An exposed phenylalanine lies in the middle of this site on a bacterial DUF1971 domain-containing protein, and two loops of the starting nanobody close around it. Structures and changes in binding here all come from computer prediction, with nothing measured at the bench.

Target: MNFQNAQLPVGAERAGATPTMDETTIAPGILAKHMAPKGKCGLLVVEEGACQFVWEDDQAHPIDCDPEHPVVIFPERYHHVVITGPVKLRVEFYTLPVTLQGLDSKAPRPGEDFI

Starting nanobody: QVQLQESGGGLVQAGGSLRLSCAASGGTGSIVYMAWFRQAPGKAREFAAGISTNYDYTDYEDSVKGRFTISRDNAKNTMYLQMNSLKPEDTAVYYCAATTDSSFWPSNEEEDFDYWGKGTQVTVSS

The predicted pose of the binder on its target:
Amino acid sequence: MNFQNAQLPVGAERAGATPTMDETTIAPGILAKHMAPKGKCGLLVVEEGACQFVWEDDQAHPIDCDPEHPVVIFPERYHHVVITGPVKLRVEFYTLPVTLQGLDSKAPRPGEDFI
Amino acid sequence: QVQLQESGGGLVQAGGSLRLSCAASGGTGSIVYMAWFRQAPGKAREFAAGISTNYDYTDYEDSVKGRFTISRDNAKNTMYLQMNSLKPEDTAVYYCAATTDSSFWPSNEEEDFDYWGKGTQVTVSS
């Protein structure tokens, strides 16, 4: 089991969520390579079952996701979700305040050491 | 073809309220995200508020949070912007924008919107 050790950034404000989706209704875009835009975070929440989350720049270390272990989706980093069996999940959307929209602000290039 | 028409602009005293409307027509079933942009005199056009047509998502530029409320009536294909506690710095032309791009994460970047209204003037006097 490889659970993420991260929390939503302090000051993140909830902007909404998808409806609950299952393995047959999940939005195709979440299964394909994509990224959260600058200033946005997500929280992948499993309500039932389990899935995996994969950072495209770290594909050898899939992150497990289950009802007790949601995944924080940081901005500007390509990722996708992997369906591993029956599941019910949603994505919660968060907006970062202006003072936090440079989470990689000390890195000269995007995605250099983002976490 | 999607067409957007804004209404509800006008002159209002500081501290007052206005409600803008954006009626969408033609091919509207493919719209996934709508937004209000505003352009103050001599400034670039900037995102103010956005709303998803598909799921529970709204977004606001920091300077309008708590004062502006975006909403949508899907049956009427109409988006609204309720503007409360208006300030002189809210004076701008307000534009309705829409996109059919089905990207999972909504974008607030001007260049990602396919359809634009002609704008409605909002003037806030002190």

Numbering is sequential along each chain, not by an antibody scheme. The target's phenylalanine is F93, touched by the binder's Y55 and Y57 (CDR2) and F104 and W105 (CDR3). Beside it, binder residues 56 and 58 form backbone hydrogen bonds with the target's A17 and A15. Each round mutates the template, meaning the best design so far.

## Round 1: positions 55 and 56

The mutations are Y to F at position 55, which packs against the target's T18 and F93, and D to Y at position 56, whose backbone bonds to target A17. The variant comes out behind in the prediction, with no reliable pose. The lost hydroxyl or the bulky ring replacing a small acid could be responsible.

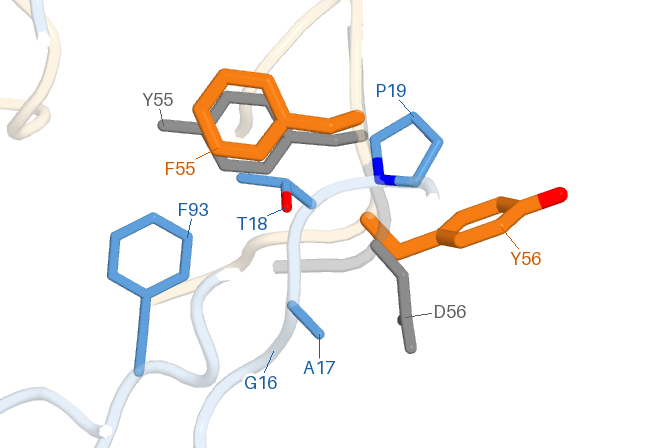
Y to F at 55 and D to Y at 56 near target A17, T18 and F93, with old side chains gray, new ones orange and target residues blue. The close-ups each come from a single predicted structure, whose polar contacts are dashed; the discussion ignores those that don't recur across predictions.

## Round 2: both loops

This round makes D to F at position 56, D to E at 59, F to L at 104 and N to Y at 108. Besides the backbone bond at 56, D59 forms a salt bridge with target K40, N108 grazes that lysine, and F104 rests on the target's T18, I30, V91 and F93.

The prediction puts it far behind, without a dependable pose. Leucine may underfill the ring's hydrophobic patch, though the other mutations could matter as much.

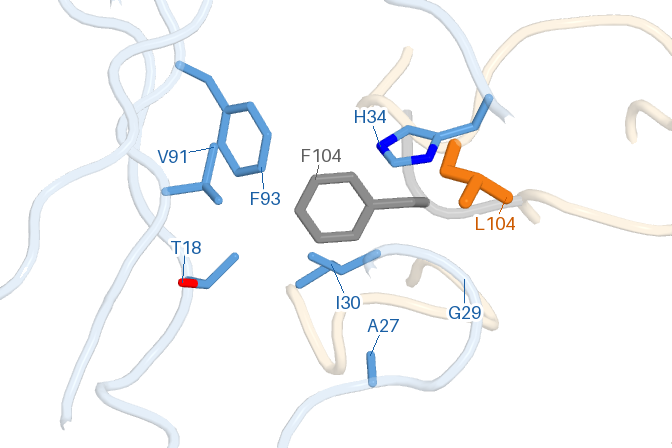
F to L at 104 among target T18, I30, V91 and F93.

## Round 3: positions 57 and 105

Y to E at position 57 replaces a ring lying on the target's A15 and F93. W to L at position 105 replaces one touching target M35 to P37, K40 to G42, I73 and F93. The pair lands far behind, and no convincing complex is modelled. Probably neither an acid nor a leucine covers this largely nonpolar surface as the rings do.

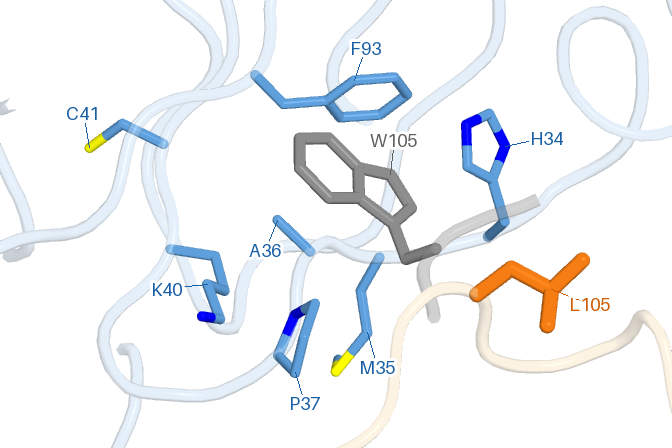
W to L at 105, overlaid on the template's pose, near target M35, P37 and F93.

## Round 4: three rings and an acid

Y to N at position 55, F to L at 104 and W to Y at 105 all alter residues touching target F93, while D to N at 59 neutralizes a partner of target K40. The result falls far behind, its placement uncertain. Losing packing and a charge pair together is a plausible cause.

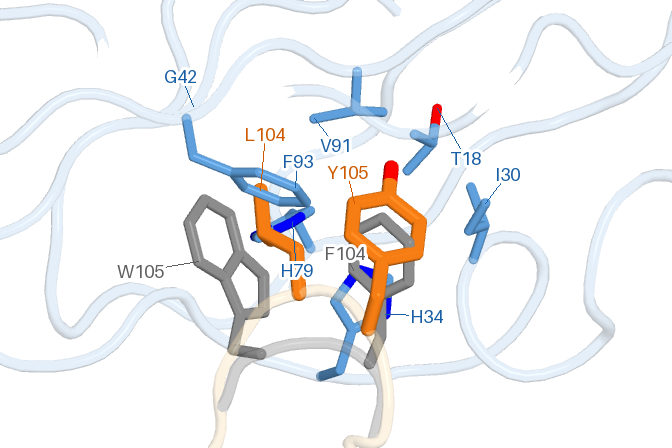
W to Y at 105 and F to L at 104 near target I30, G42 and F93.

## Round 5: acid lengths

Here we have D to E at position 56, the backbone partner of target A17, and E to D at 109, which has no lasting target contact. The prediction comes out level, so the template stays. E56 keeps the backbone bond and adds packing on target G16, suggesting there is room for a longer acid.

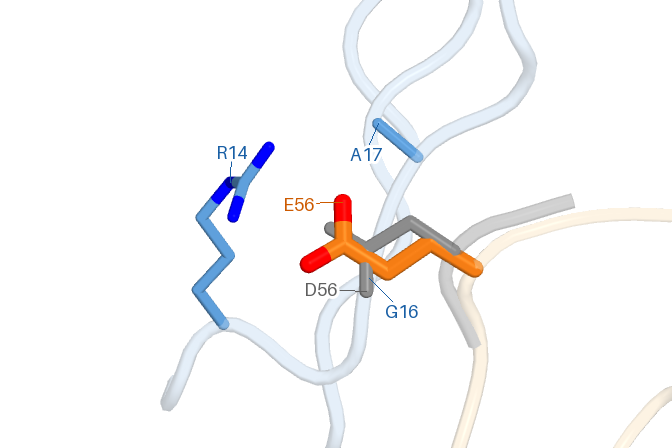
D to E at 56 beside target R14, G16 and A17.

## Round 6: positions 59 and 104

D to H at position 59 alters the salt bridge to target K40, and F to A at 104 trims the ring lying on target I30, V91 and F93. This one trails far behind, with no trustworthy pose. Alanine likely leaves a gap, and histidine is a poor substitute for a negative charge.

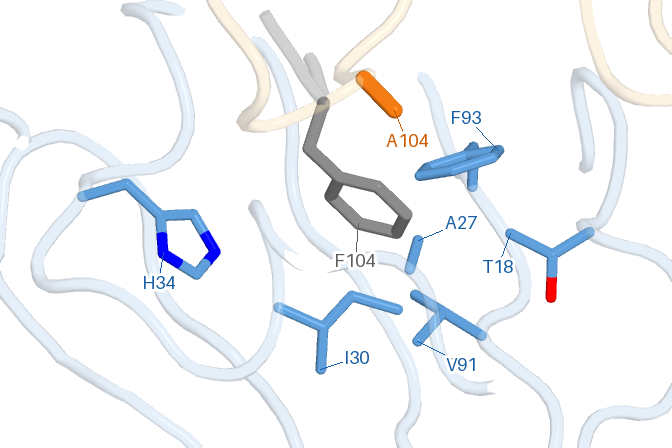
F to A at 104 facing target I30, V91 and F93.

## Round 7: charges in both loops

D to E at position 56 and E to D at 109 return, joined by T to R at 99 and N to D at 108. Position 56 bonds to the backbone of target A17, N108 skims target K40, and the other two make no steady contact. The design comes out ahead in the prediction, and all four mutations enter the template.

E56 now forms a salt bridge with target R14, and D108 with target K40. The binder's P106 settles on target F93, Y57 hydrogen-bonds to target K40, and F104 reaches target A27. Better charge pairing is a reasonable explanation. Since the mutations at 56 and 109 were level alone, R99, D108 or the combination presumably matters, although R99 stays off the target.

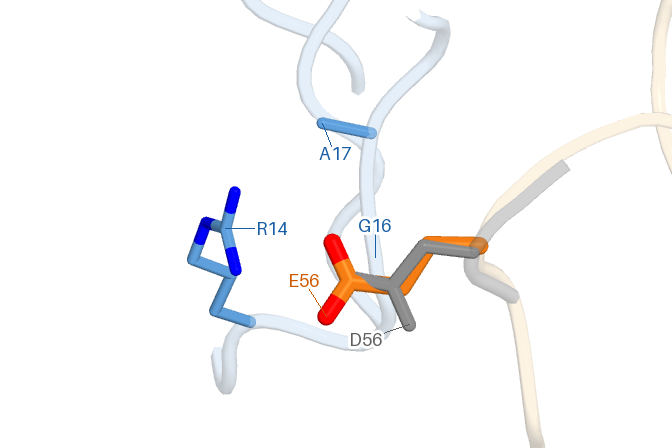
D to E at 56 with target R14, G16 and A17.

## Round 8: the aromatic cluster

The mutations are Y to L at positions 55 and 57, D to E at 59 and F to D at 104. The three rings surround target F93, and D59 pairs with target K40. The variant ends up far behind and cannot be placed reliably. Leucines lack flat faces, and an acid on a greasy patch is probably costly.

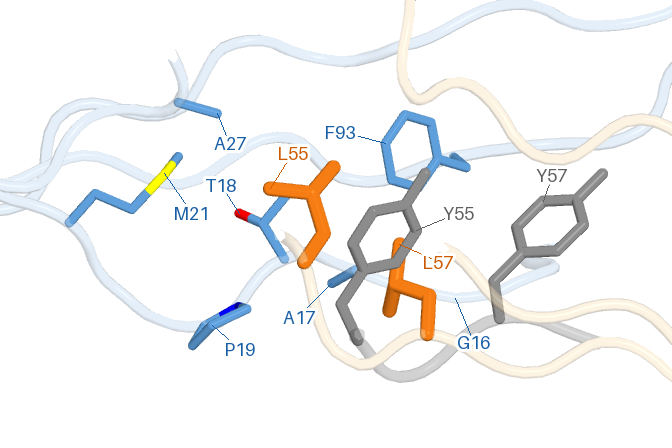
Y to L at 55 and 57 near target A17, T18 and F93.

## Round 9: positions 32 and 101

V to T at position 32 (CDR1) and D to S at 101 (CDR3) change residues with no persistent target contact. The prediction is essentially unmoved, and neither is kept. The replacements also stay clear of the target, which may explain the tie.

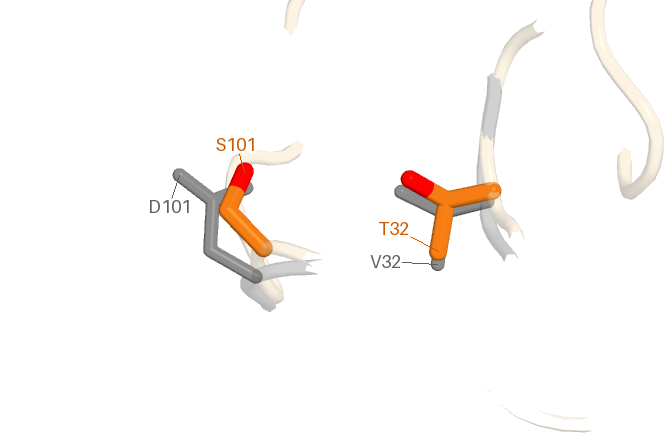
V to T at 32 and D to S at 101, with no target residue close enough to show.

## Round 10: positions 55 and 108

Y to F at position 55 removes the hydroxyl from the ring on target T18 and F93, and D to L at 108 replaces an acid paired with target K40. The predicted result is far behind.

F55 keeps the same packing partners, and W105 picks up target H34, but L108 merely leans on the lysine. The lost salt bridge is a natural suspect. However, F55 also appeared in round 1, so the hydroxyl may count too.

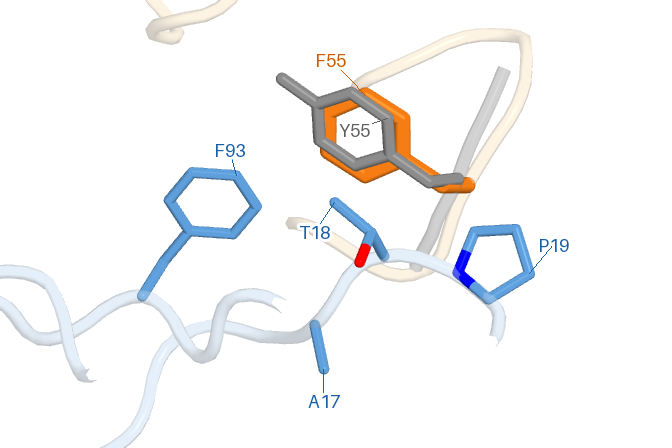
Y to F at 55 beside target T18 and F93.

## Round 11: positions 33 and 101

Y to E at position 33 accompanies D to S at 101; neither old residue holds a target contact. This pair comes out ahead and is carried into the template.

Neither new residue engages the target, and E56 loses its packing on target G16, so the contacts do not explain the gain. S101 was part of a tie in round 9, which hints at E33 without isolating it.

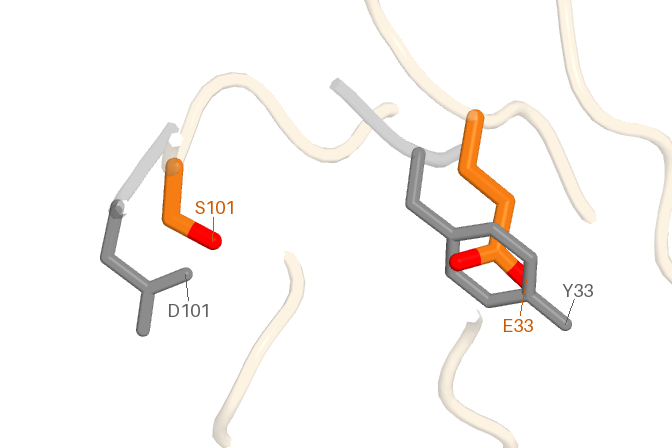
Y to E at 33 and D to S at 101, with no target residue near enough to draw.

## Round 12: the CDR2 tyrosines

Y to A at position 55 removes the ring on target T18 and F93. Y to H at 57 shrinks the one that packs on target A15 and F93 and bonds to K40. The prediction leaves the variant far behind, with no settled pose. Too little cover for the target's phenylalanine is a likely reason.

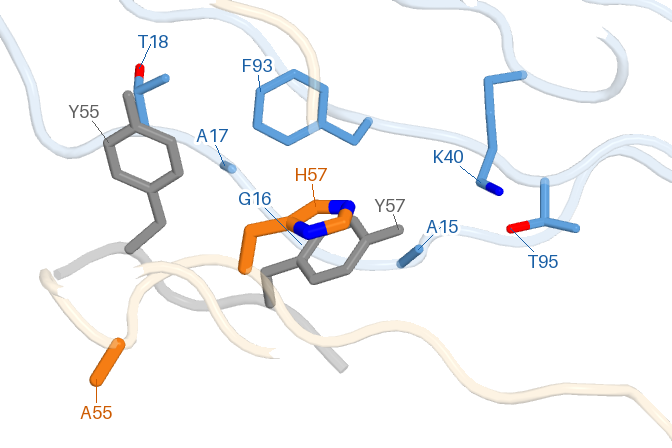
Y to H at 57 and Y to A at 55 near target A15, T18, K40 and F93.

## Round 13: the periphery

This round combines T to I at position 28, E to Q at 33, N to G at 54 and D to N at 114. Only N54 meets the target, brushing P19. The variant comes out behind.

None of the new residues makes steady contact, though E56 regains target G16 and W105 touches target H34. The contacts offer no clear cause; losing the charge at 33 or loosening CDR2 with glycine might contribute.

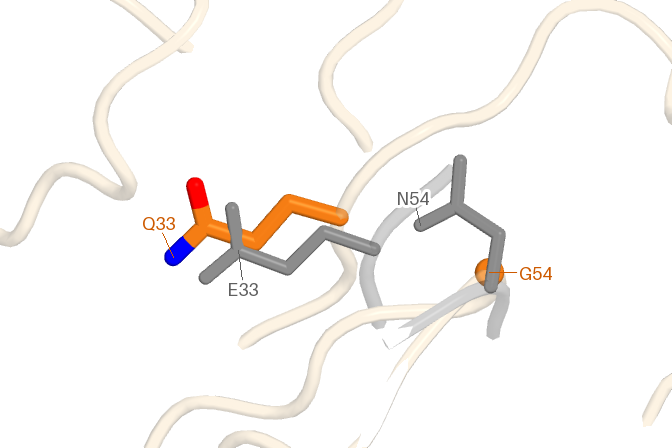
N to G at 54 and E to Q at 33, with no target residue close enough to appear.

## Round 14: positions 57 and 108

Y to G at position 57 deletes the side chain touching target A15, F93 and K40. D to E at 108 lengthens an acid that, in this template, only grazes that lysine. The design drops far behind, and its pose is unresolved. The missing ring seems the likelier cause, as glycine offers no packing and adds flexibility.

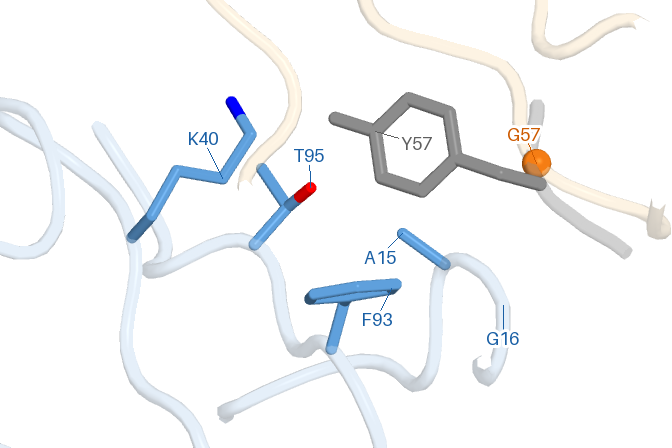
Y to G at 57 near target A15, K40 and F93.

## Round 15: charge and ring size

E to D at position 56 shortens the partner of target R14, and Y to R at 57 puts a positive charge near target K40. W to Y at 105 shrinks the ring spanning target M35 to F93, while D to S at 108 removes an acid in light contact with target K40. Together they come out far behind, with no credible pose. Charge repulsion and thinner packing could both contribute.

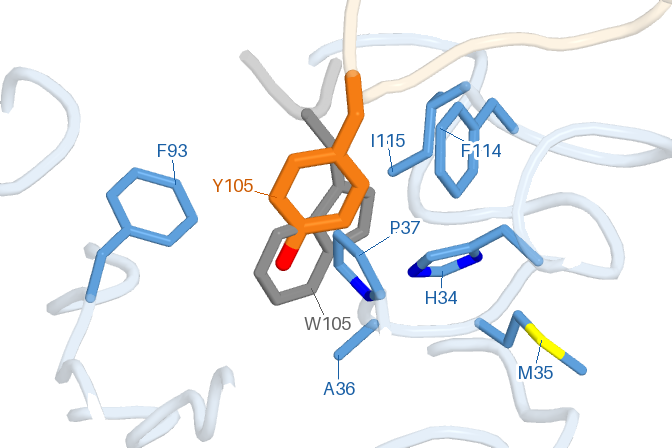
W to Y at 105 near target M35, A36, P37 and F93.

## What this target wants

The best design is the template from round 11, carrying E33, E56, R99, S101, D108 and D109. It comes out far ahead of the start in the prediction, with moderate confidence in the modelled interface.

Final nanobody: QVQLQESGGGLVQAGGSLRLSCAASGGTGSIVEMAWFRQAPGKAREFAAGISTNYEYTDYEDSVKGRFTISRDNAKNTMYLQMNSLKPEDTAVYYCAARTSSSFWPSDDEEDFDYWGKGTQVTVSS

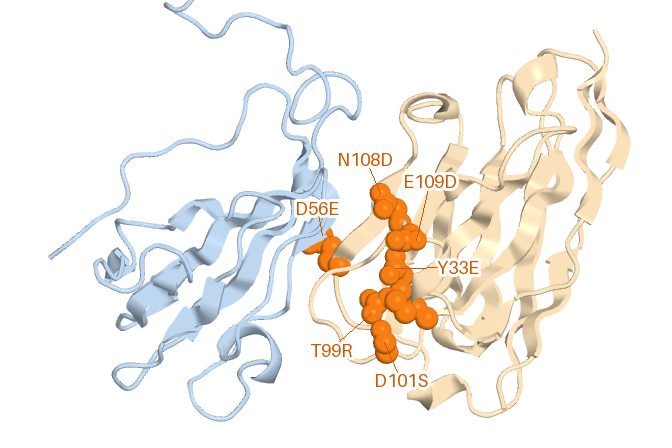
The final complex, with the target pale blue, the binder pale orange and side chains differing from the start as orange spheres.

The predictions favor aromatic rings around target F93: tyrosines at binder positions 55 and 57, phenylalanine at 104 on the patch formed by target I30 and V91, and tryptophan at 105 against target M35 to P37 and I73. Every variant altering one of these falls behind, though always with other mutations present.

They also favor keeping the backbone bonds from binder positions 56 and 58 and matching the surrounding charges: binder E56 with target R14, D59 with target K40, and framework K65 with target E13. A short acid at 108 looks useful, although its salt bridge does not persist in the final model, and E33 may help indirectly. Avoid shrinking or charging the aromatic cluster, placing a ring at 56, or stripping the acids near target K40.